# Reshaping a minibinder for Schistosoma heme-binding protein 2

The binder covers two exposed strand edges of Schistosoma heme-binding protein 2, along with nearby hydrophobic and aromatic side chains. This 68-residue minibinder pairs a strand with each edge and lays its helices over the surrounding surface.

Target sequence: MSIETAPYTVSKAWTQEKVELREYNSLRWVCAMSHESSMDKASKECFWKLFRYIGGKNAQKVKVPMTAPVTIESKPDNQSVMKRCFTMGFYIPEAFQSNPPAPTEDGVFIETRPAMKVYCCALNSA

Starting binder: QRPPLDATFTLEVTPDGVTAALELTPAGQEEADRDPERIIEAFTRQMAENPDRIRAVRSADELEALLR

Here is the predicted structure of the unmutated complex.
Amino acid sequence: MSIETAPYTVSKAWTQEKVELREYNSLRWVCAMSHESSMDKASKECFWKLFRYIGGKNAQKVKVPMTAPVTIESKPDNQSVMKRCFTMGFYIPEAFQSNPPAPTEDGVFIETRPAMKVYCCALNSA
Amino acid sequence: QRPPLDATFTLEVTPDGVTAALELTPAGQEEADRDPERIIEAFTRQMAENPDRIRAVRSADELEALLR
Repeated sequence: MSIETAPYTVSKAWTQEKVELREYNSLRWVCAMSHESSMDKASKECFWKLFRYIGGKNAQKVKVPMTAPVTIESKPDNQSVMKRCFTMGFYIPEAFQSNPPAPTEDGVFIETRPAMKVYCCALNSA
Repeated sequence: QRPPLDATFTLEVTPDGVTAALELTPAGQEEADRDPERIIEAFTRQMAENPDRIRAVRSADELEALLR
């Protein structure tokens, strides 16, 4: 495997259902946010912001290796905001975890995600 | 008809494909501990209720760029 993947341990698995419980430590991610109503446009906008960031559009002008997974979250407007918030995240590789380069493009930010337990289900590749 | 598990649903894209991920709140975890089938139900419900989100990710240029 040539791409660095956000580290986790598997504490439980349901093999027939293709579900596993993953445990992540607290890790830093570089994220981009979009308020585009079209999911296709929002995902494209966010991806290219993050791709530019790892290509050198950051305060240190350094390249950051591409990692996996790319996380995608769309939050409904359920309280006071009239728009959906689309957020995409790239895992910051271990070598950059302690001091990730600061983003310079608007709408790109570093997020420290807490330690978490996540149930994961692989979807068919179709 | 019972309420959905208290959880956040995300998608994870890798070179191998797309993975659905559920992060349970403490209340959601307590319910899942009592009835583990609620976890499978939650994935099924999210797939049924969010087909546009899943379709957009599967068809997006971003997956192709990640796999390059």

All structures and binding outcomes here are computed predictions, not measurements. Each trial makes substitutions in the incumbent, the best binder so far.

## Trial 1: I39V and I54W

The binder's I39, in helix 2, rests against target Y119, while I54, in helix 3, grazes target L123. What follows from shrinking one and enlarging the other?

Result: The variant is expected to be a much weaker binder, and no reliable complex emerges. Lost packing or tryptophan crowding could be responsible.

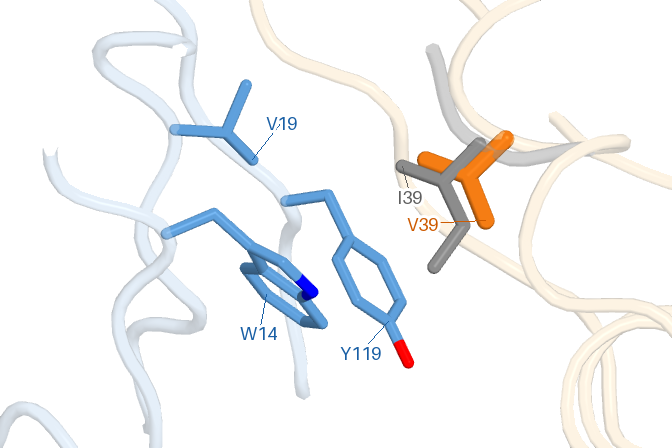
I39V overlaid on the earlier pose near target W14, V19 and Y119, with the old side chain gray, the new orange and target residues blue. These views use one predicted model apiece and draw its polar contacts as dashes; only those that persist from model to model count as bonds in the text.

## Trial 2: F9M

On strand 1, F9 only brushes target E73. Does flexible methionine suit this spot?

Result: A stronger binder is expected, and F9M is kept. M9 lightly touches target I72 and E73, while binder R53 gains a hydrogen bond to the target's I72 backbone, so the benefit may be indirect.

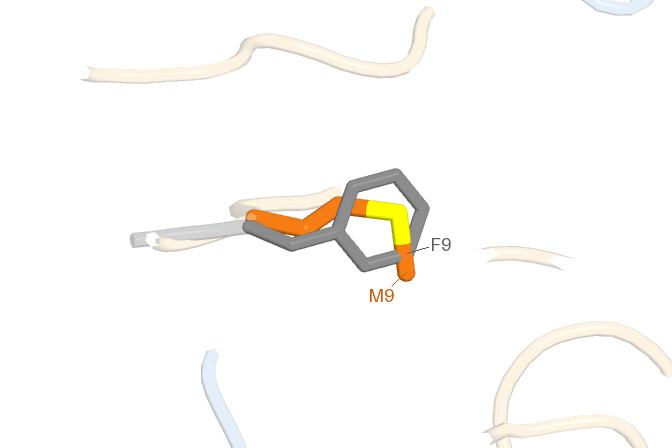
F9M, with no target residue close enough to draw.

## Trial 3: Q29W and A56L

Q29, in helix 1, skims target K117 and Y119; A56, in helix 3, meets target M39. How do larger hydrophobic residues fare?

Result: This design is expected to be a far weaker binder. Its pose changes, with W29 in the target patch around F47, F51 and M66, and L56 without steady contact. Tryptophan may favor a competing arrangement.

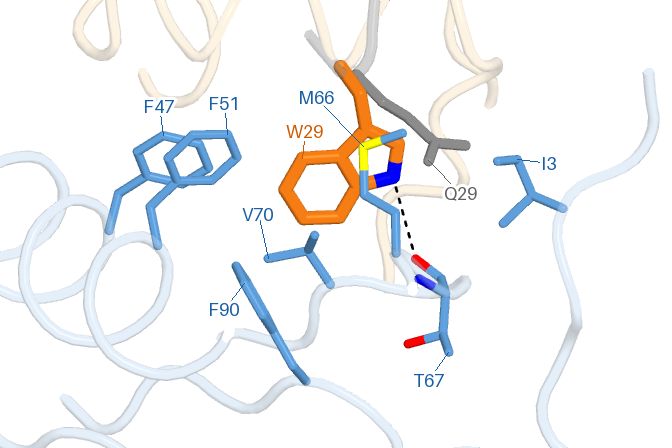
Q29W, with the old binder overlaid on the new pose, near target F47, F51, M66 and F90.

## Trial 4: T19M and D52G

T19, on strand 2, contacts target C120, and D52, in helix 3, just reaches target M39. What do methionine and glycine bring?

Result: The pair is expected to make a much weaker binder, with no dependable pose. Losing a strand-favoring threonine or placing glycine in a helix could unsettle the fold.

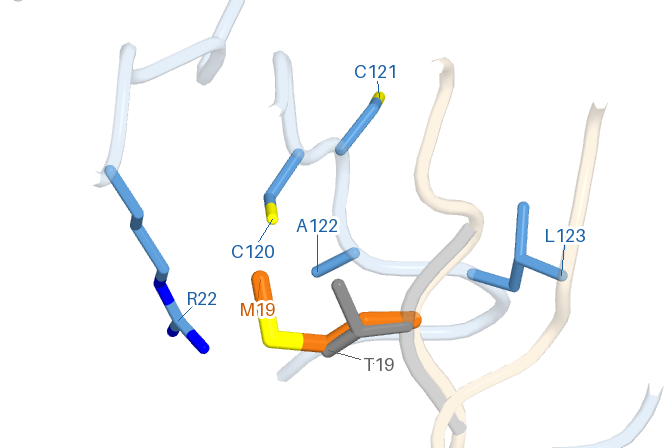
T19M near target R22, C120, C121 and L123.

## Trial 5: T14S and Q29E

T14, on strand 1, lies against target P69, while Q29 skims target K117 and Y119. What if one loses a methyl group and the other turns negative?

Result: The variant is expected to be a stronger binder and becomes the incumbent. Both new residues touch the target only lightly, but binder D33 gains a salt bridge with target K12. Extra negative charge may suit the nearby lysines, though neither substitution is isolated.

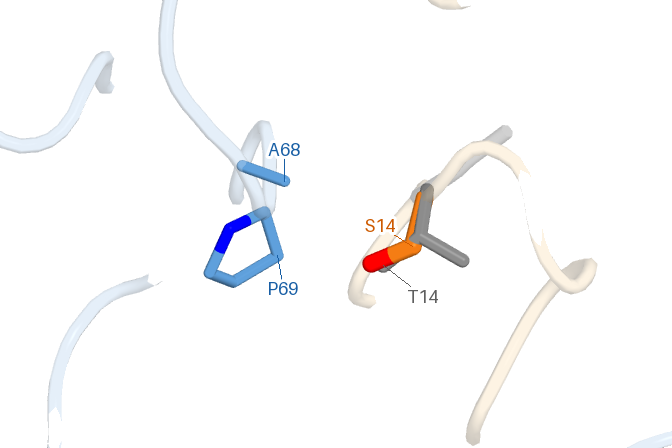
T14S beside target A68 and P69.

## Trial 6: L11P and L66K

L11, on strand 1, pairs its backbone with target I72; L66, in helix 4, meets target F47 and F51. Can proline and lysine fill these roles?

Result: A far weaker binder is expected, and its placement is uncertain. Proline lacks the amide hydrogen used in strand pairing, and lysine brings charge to an aromatic patch; either could explain the loss.

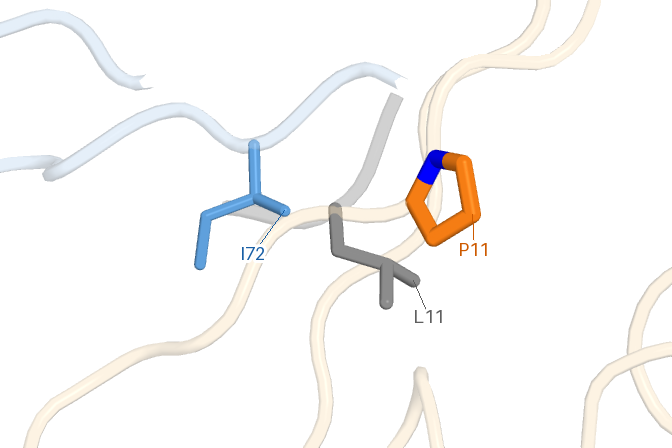
L11P overlaid on the earlier pose beside target I72.

## Trial 7: L11E and E62Y

L11 hydrogen-bonds to the target's I72 backbone, and E62, in helix 4, contacts target K44, F47 and W48. How do glutamate and tyrosine compare?

Result: This version is expected to be a much weaker binder. E11 preserves the pairing, but Y62 retains only target F47. Reduced helix contact or charge beside an isoleucine may be costly.

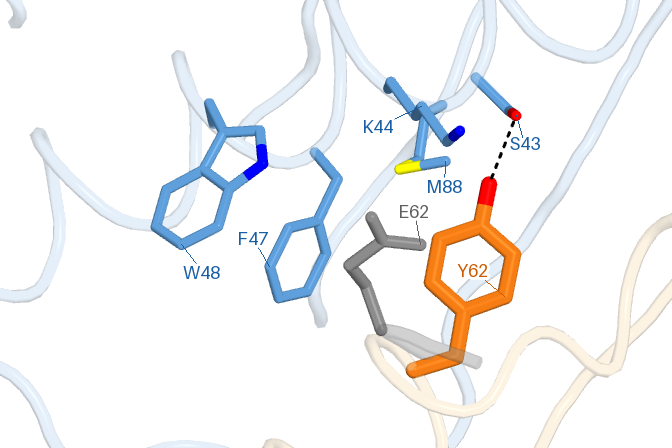
E62Y near target K44, F47 and W48.

## Trial 8: A20F and L66F

A20, on strand 2, pairs with target C121, and L66 leans on target F47 and F51. What does phenylalanine do at both sites?

Result: The expectation is a far weaker binder, without a trustworthy pose. One or both rings may be too bulky.

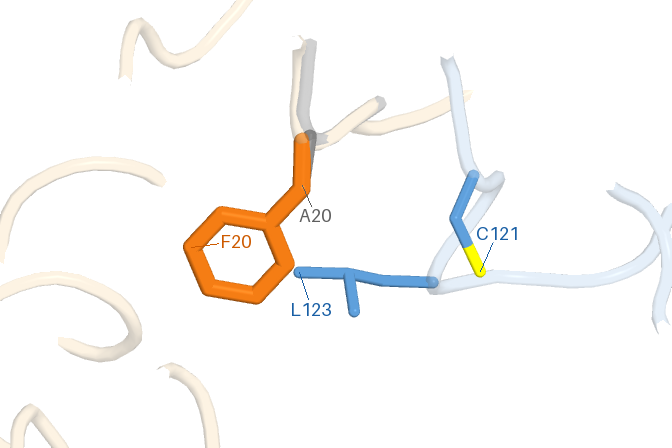
A20F beside target C121 and L123.

## Trial 9: E12K and I39L

E12, on strand 1, forms a salt bridge with target R22, hydrogen-bonds to target Y24 and touches target P69. I39 contacts target W14 and Y119. What comes of reversing one's charge and moving the other's branch?

Result: The design is expected to be a stronger binder, and both substitutions carry forward. Binder K12 loses the polar bonds but lies against target Y24 and P69; L39 keeps the same aromatic partners. These contacts do not readily explain the gain.

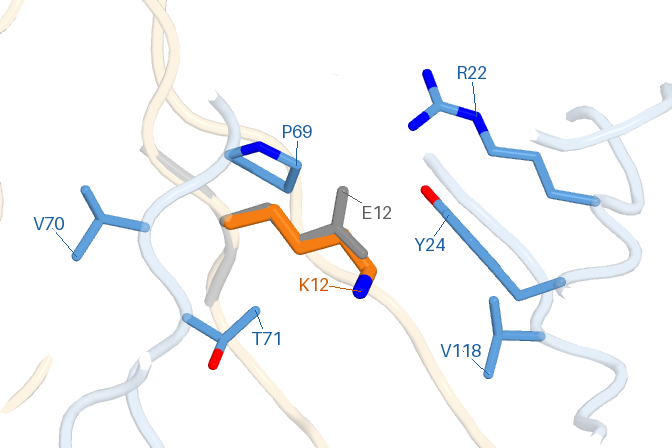
E12K near target R22, Y24 and P69.

## Trial 10: L11I

L11 still pairs with target I72. Does swapping it for its isomer matter?

Result: Isoleucine is expected to give a much weaker binder. The backbone bond survives, but binder R53 loses contact with target I72. Branching nearer the backbone may disturb local packing.

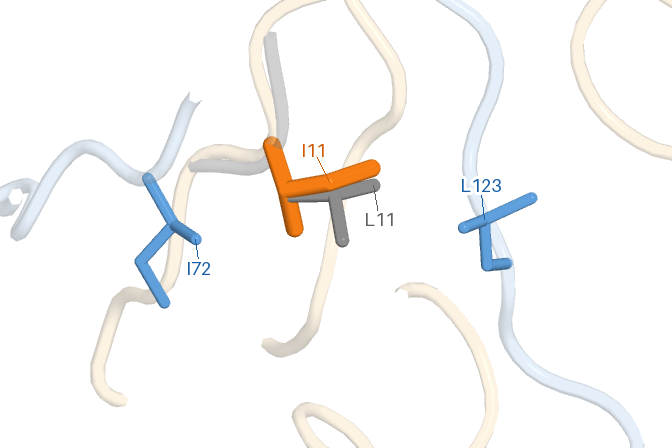
L11I near target I72 and L123.

## Trial 11: L39I

L39 sits against target W14 and Y119. What happens when isoleucine returns while binder K12 stays?

Result: The reversion is expected to be a far weaker binder. I39 adds contact with target V19, while binder F43 loses it. This isolates leucine's advantage, which may lie in letting its neighbors settle properly.

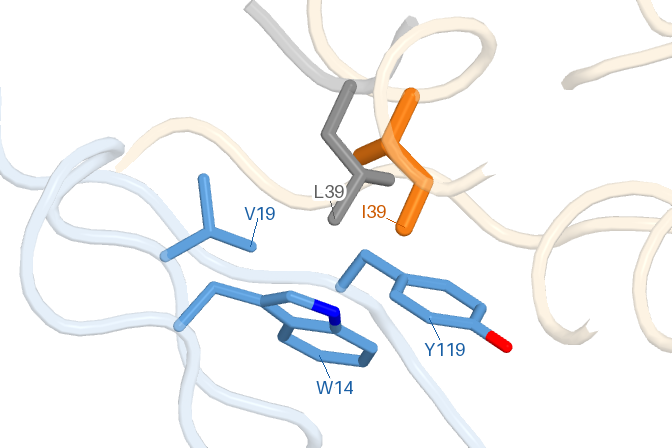
L39I among target W14, V19 and Y119.

## Trial 12: F43Y

F43, in helix 2, nestles against target V19, Y119, C120 and C121. What does an added hydroxyl do?

Result: A much weaker binder is expected. Y43 hydrogen-bonds to the target backbone at Y119 and C121 but keeps its packing only with C121. The new bonds apparently cannot repay the lost nonpolar contact.

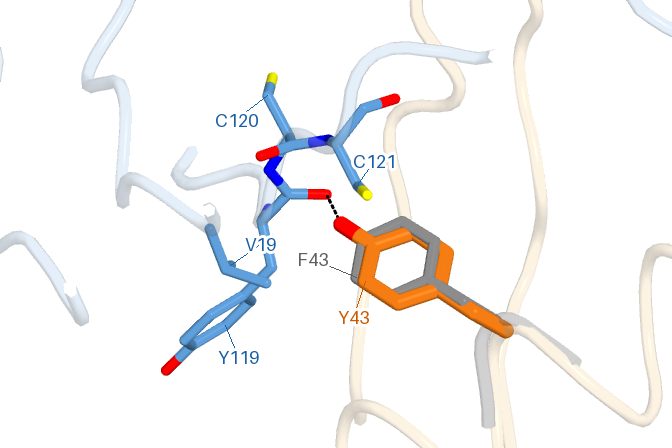
F43Y among target V19, Y119, C120 and C121.

## Trial 13: L39I and L63F

L39 touches target W14 and Y119, and L63, in helix 4, touches target F47, V70 and M88. How does the reversion fare alongside a new ring?

Result: The combination is expected to be a weaker binder. I39 keeps both aromatic partners, and F63 additionally reaches target I72. The drop is smaller than with L39I alone, suggesting partial compensation.

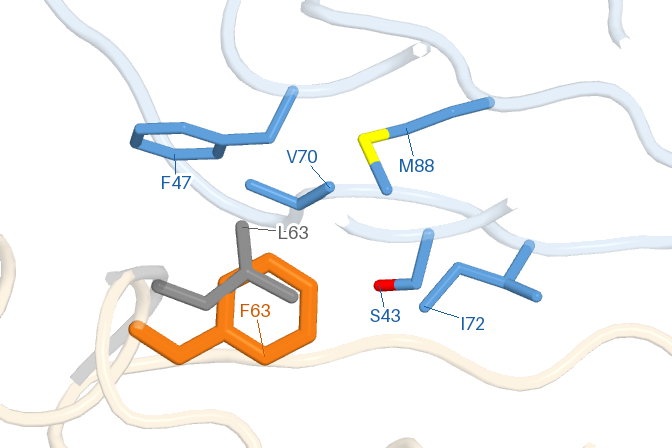
L63F near target F47, V70, I72 and M88.

## Trial 14: A20I and E23Q

On strand 2, A20 pairs with target C121 and touches target L123, while E23 meets target M116. What do added bulk and a neutral amide change?

Result: The variant is expected to be a comparable binder, so the incumbent stays. Both positions keep their contacts, and binder I54 replaces binder M47 against target L123, possibly an even trade.

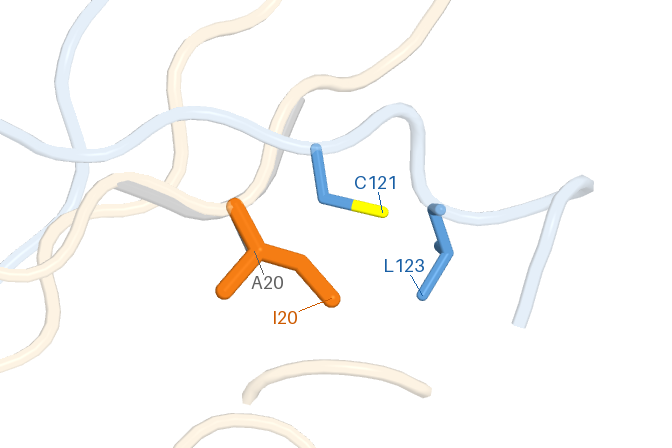
A20I beside target C121 and L123.

## Trial 15: L39V

L39 spans target W14 and Y119. How does the smaller valine compare?

Result: Valine is expected to yield a far weaker binder. It holds target Y119 but loses W14, probably for lack of reach.

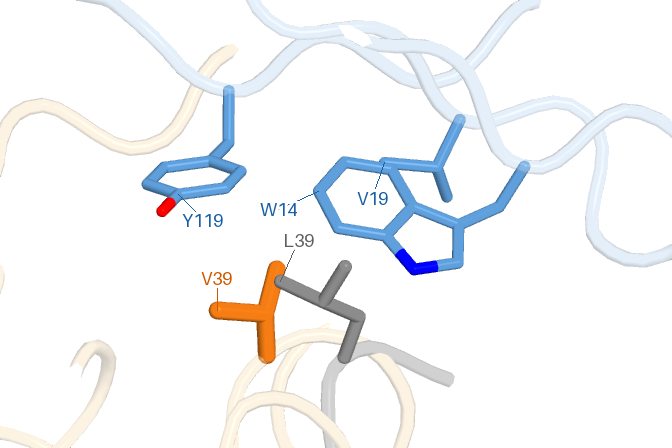
L39V near target W14, V19 and Y119.

## Trial 16: S14L and L63I

S14 grazes target A68 and P69, while L63 contacts target F47, V70 and M88. What follows from enlarging the first and reshaping the second?

Result: This design is expected to be a much weaker binder, with no convincing placement. Crowding at 14 or altered helix packing at 63 could be the cause.

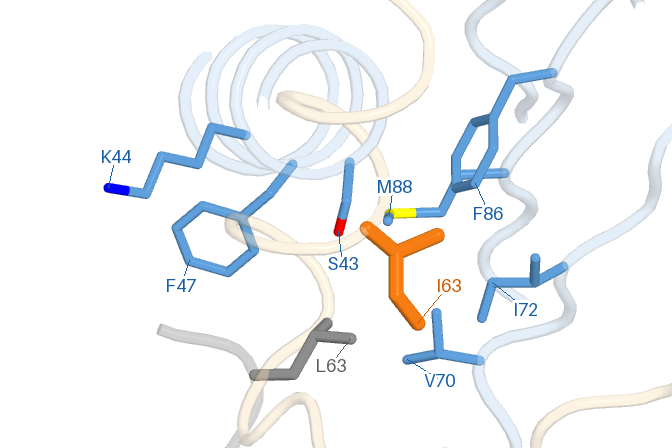
L63I overlaid on the earlier pose near target F47, V70 and M88.

## What the target wants

The best design is that of trial 9, carrying F9M, E12K, T14S, Q29E and I39L. It is expected to be a much stronger binder than the start, with a confidently predicted interface.

Final binder: QRPPLDATMTLKVSPDGVTAALELTPAGEEEADRDPERLIEAFTRQMAENPDRIRAVRSADELEALLR

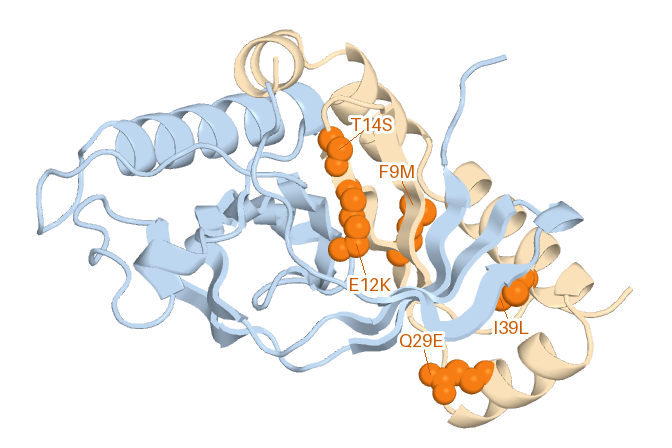
The final complex, with the target pale blue, the binder pale orange and substituted side chains as orange spheres.

The predictions favor backbone pairing along both edges: binder L11 and V13 with target I72 and V70, and binder V18, A20 and L22 with target L123, C121 and Y119. Around this frame, they favor closely fitted nonpolar side chains: leucine at 11, leucine at 39 against target W14 and Y119, and phenylalanine at 43. Leucines at 63 and 66 cover the target's F47 patch, though neither is substituted alone. At the margins, the preferred design has methionine at 9, serine at 14 together with glutamate at 29, and D33 facing target K12.

The predictions disfavor isoleucine at 11, isoleucine or valine at 39, and tyrosine at 43. Paired substitutions also caution, less firmly, against proline in a pairing strand, glycine in a helix, charge on hydrophobic patches and added tryptophans.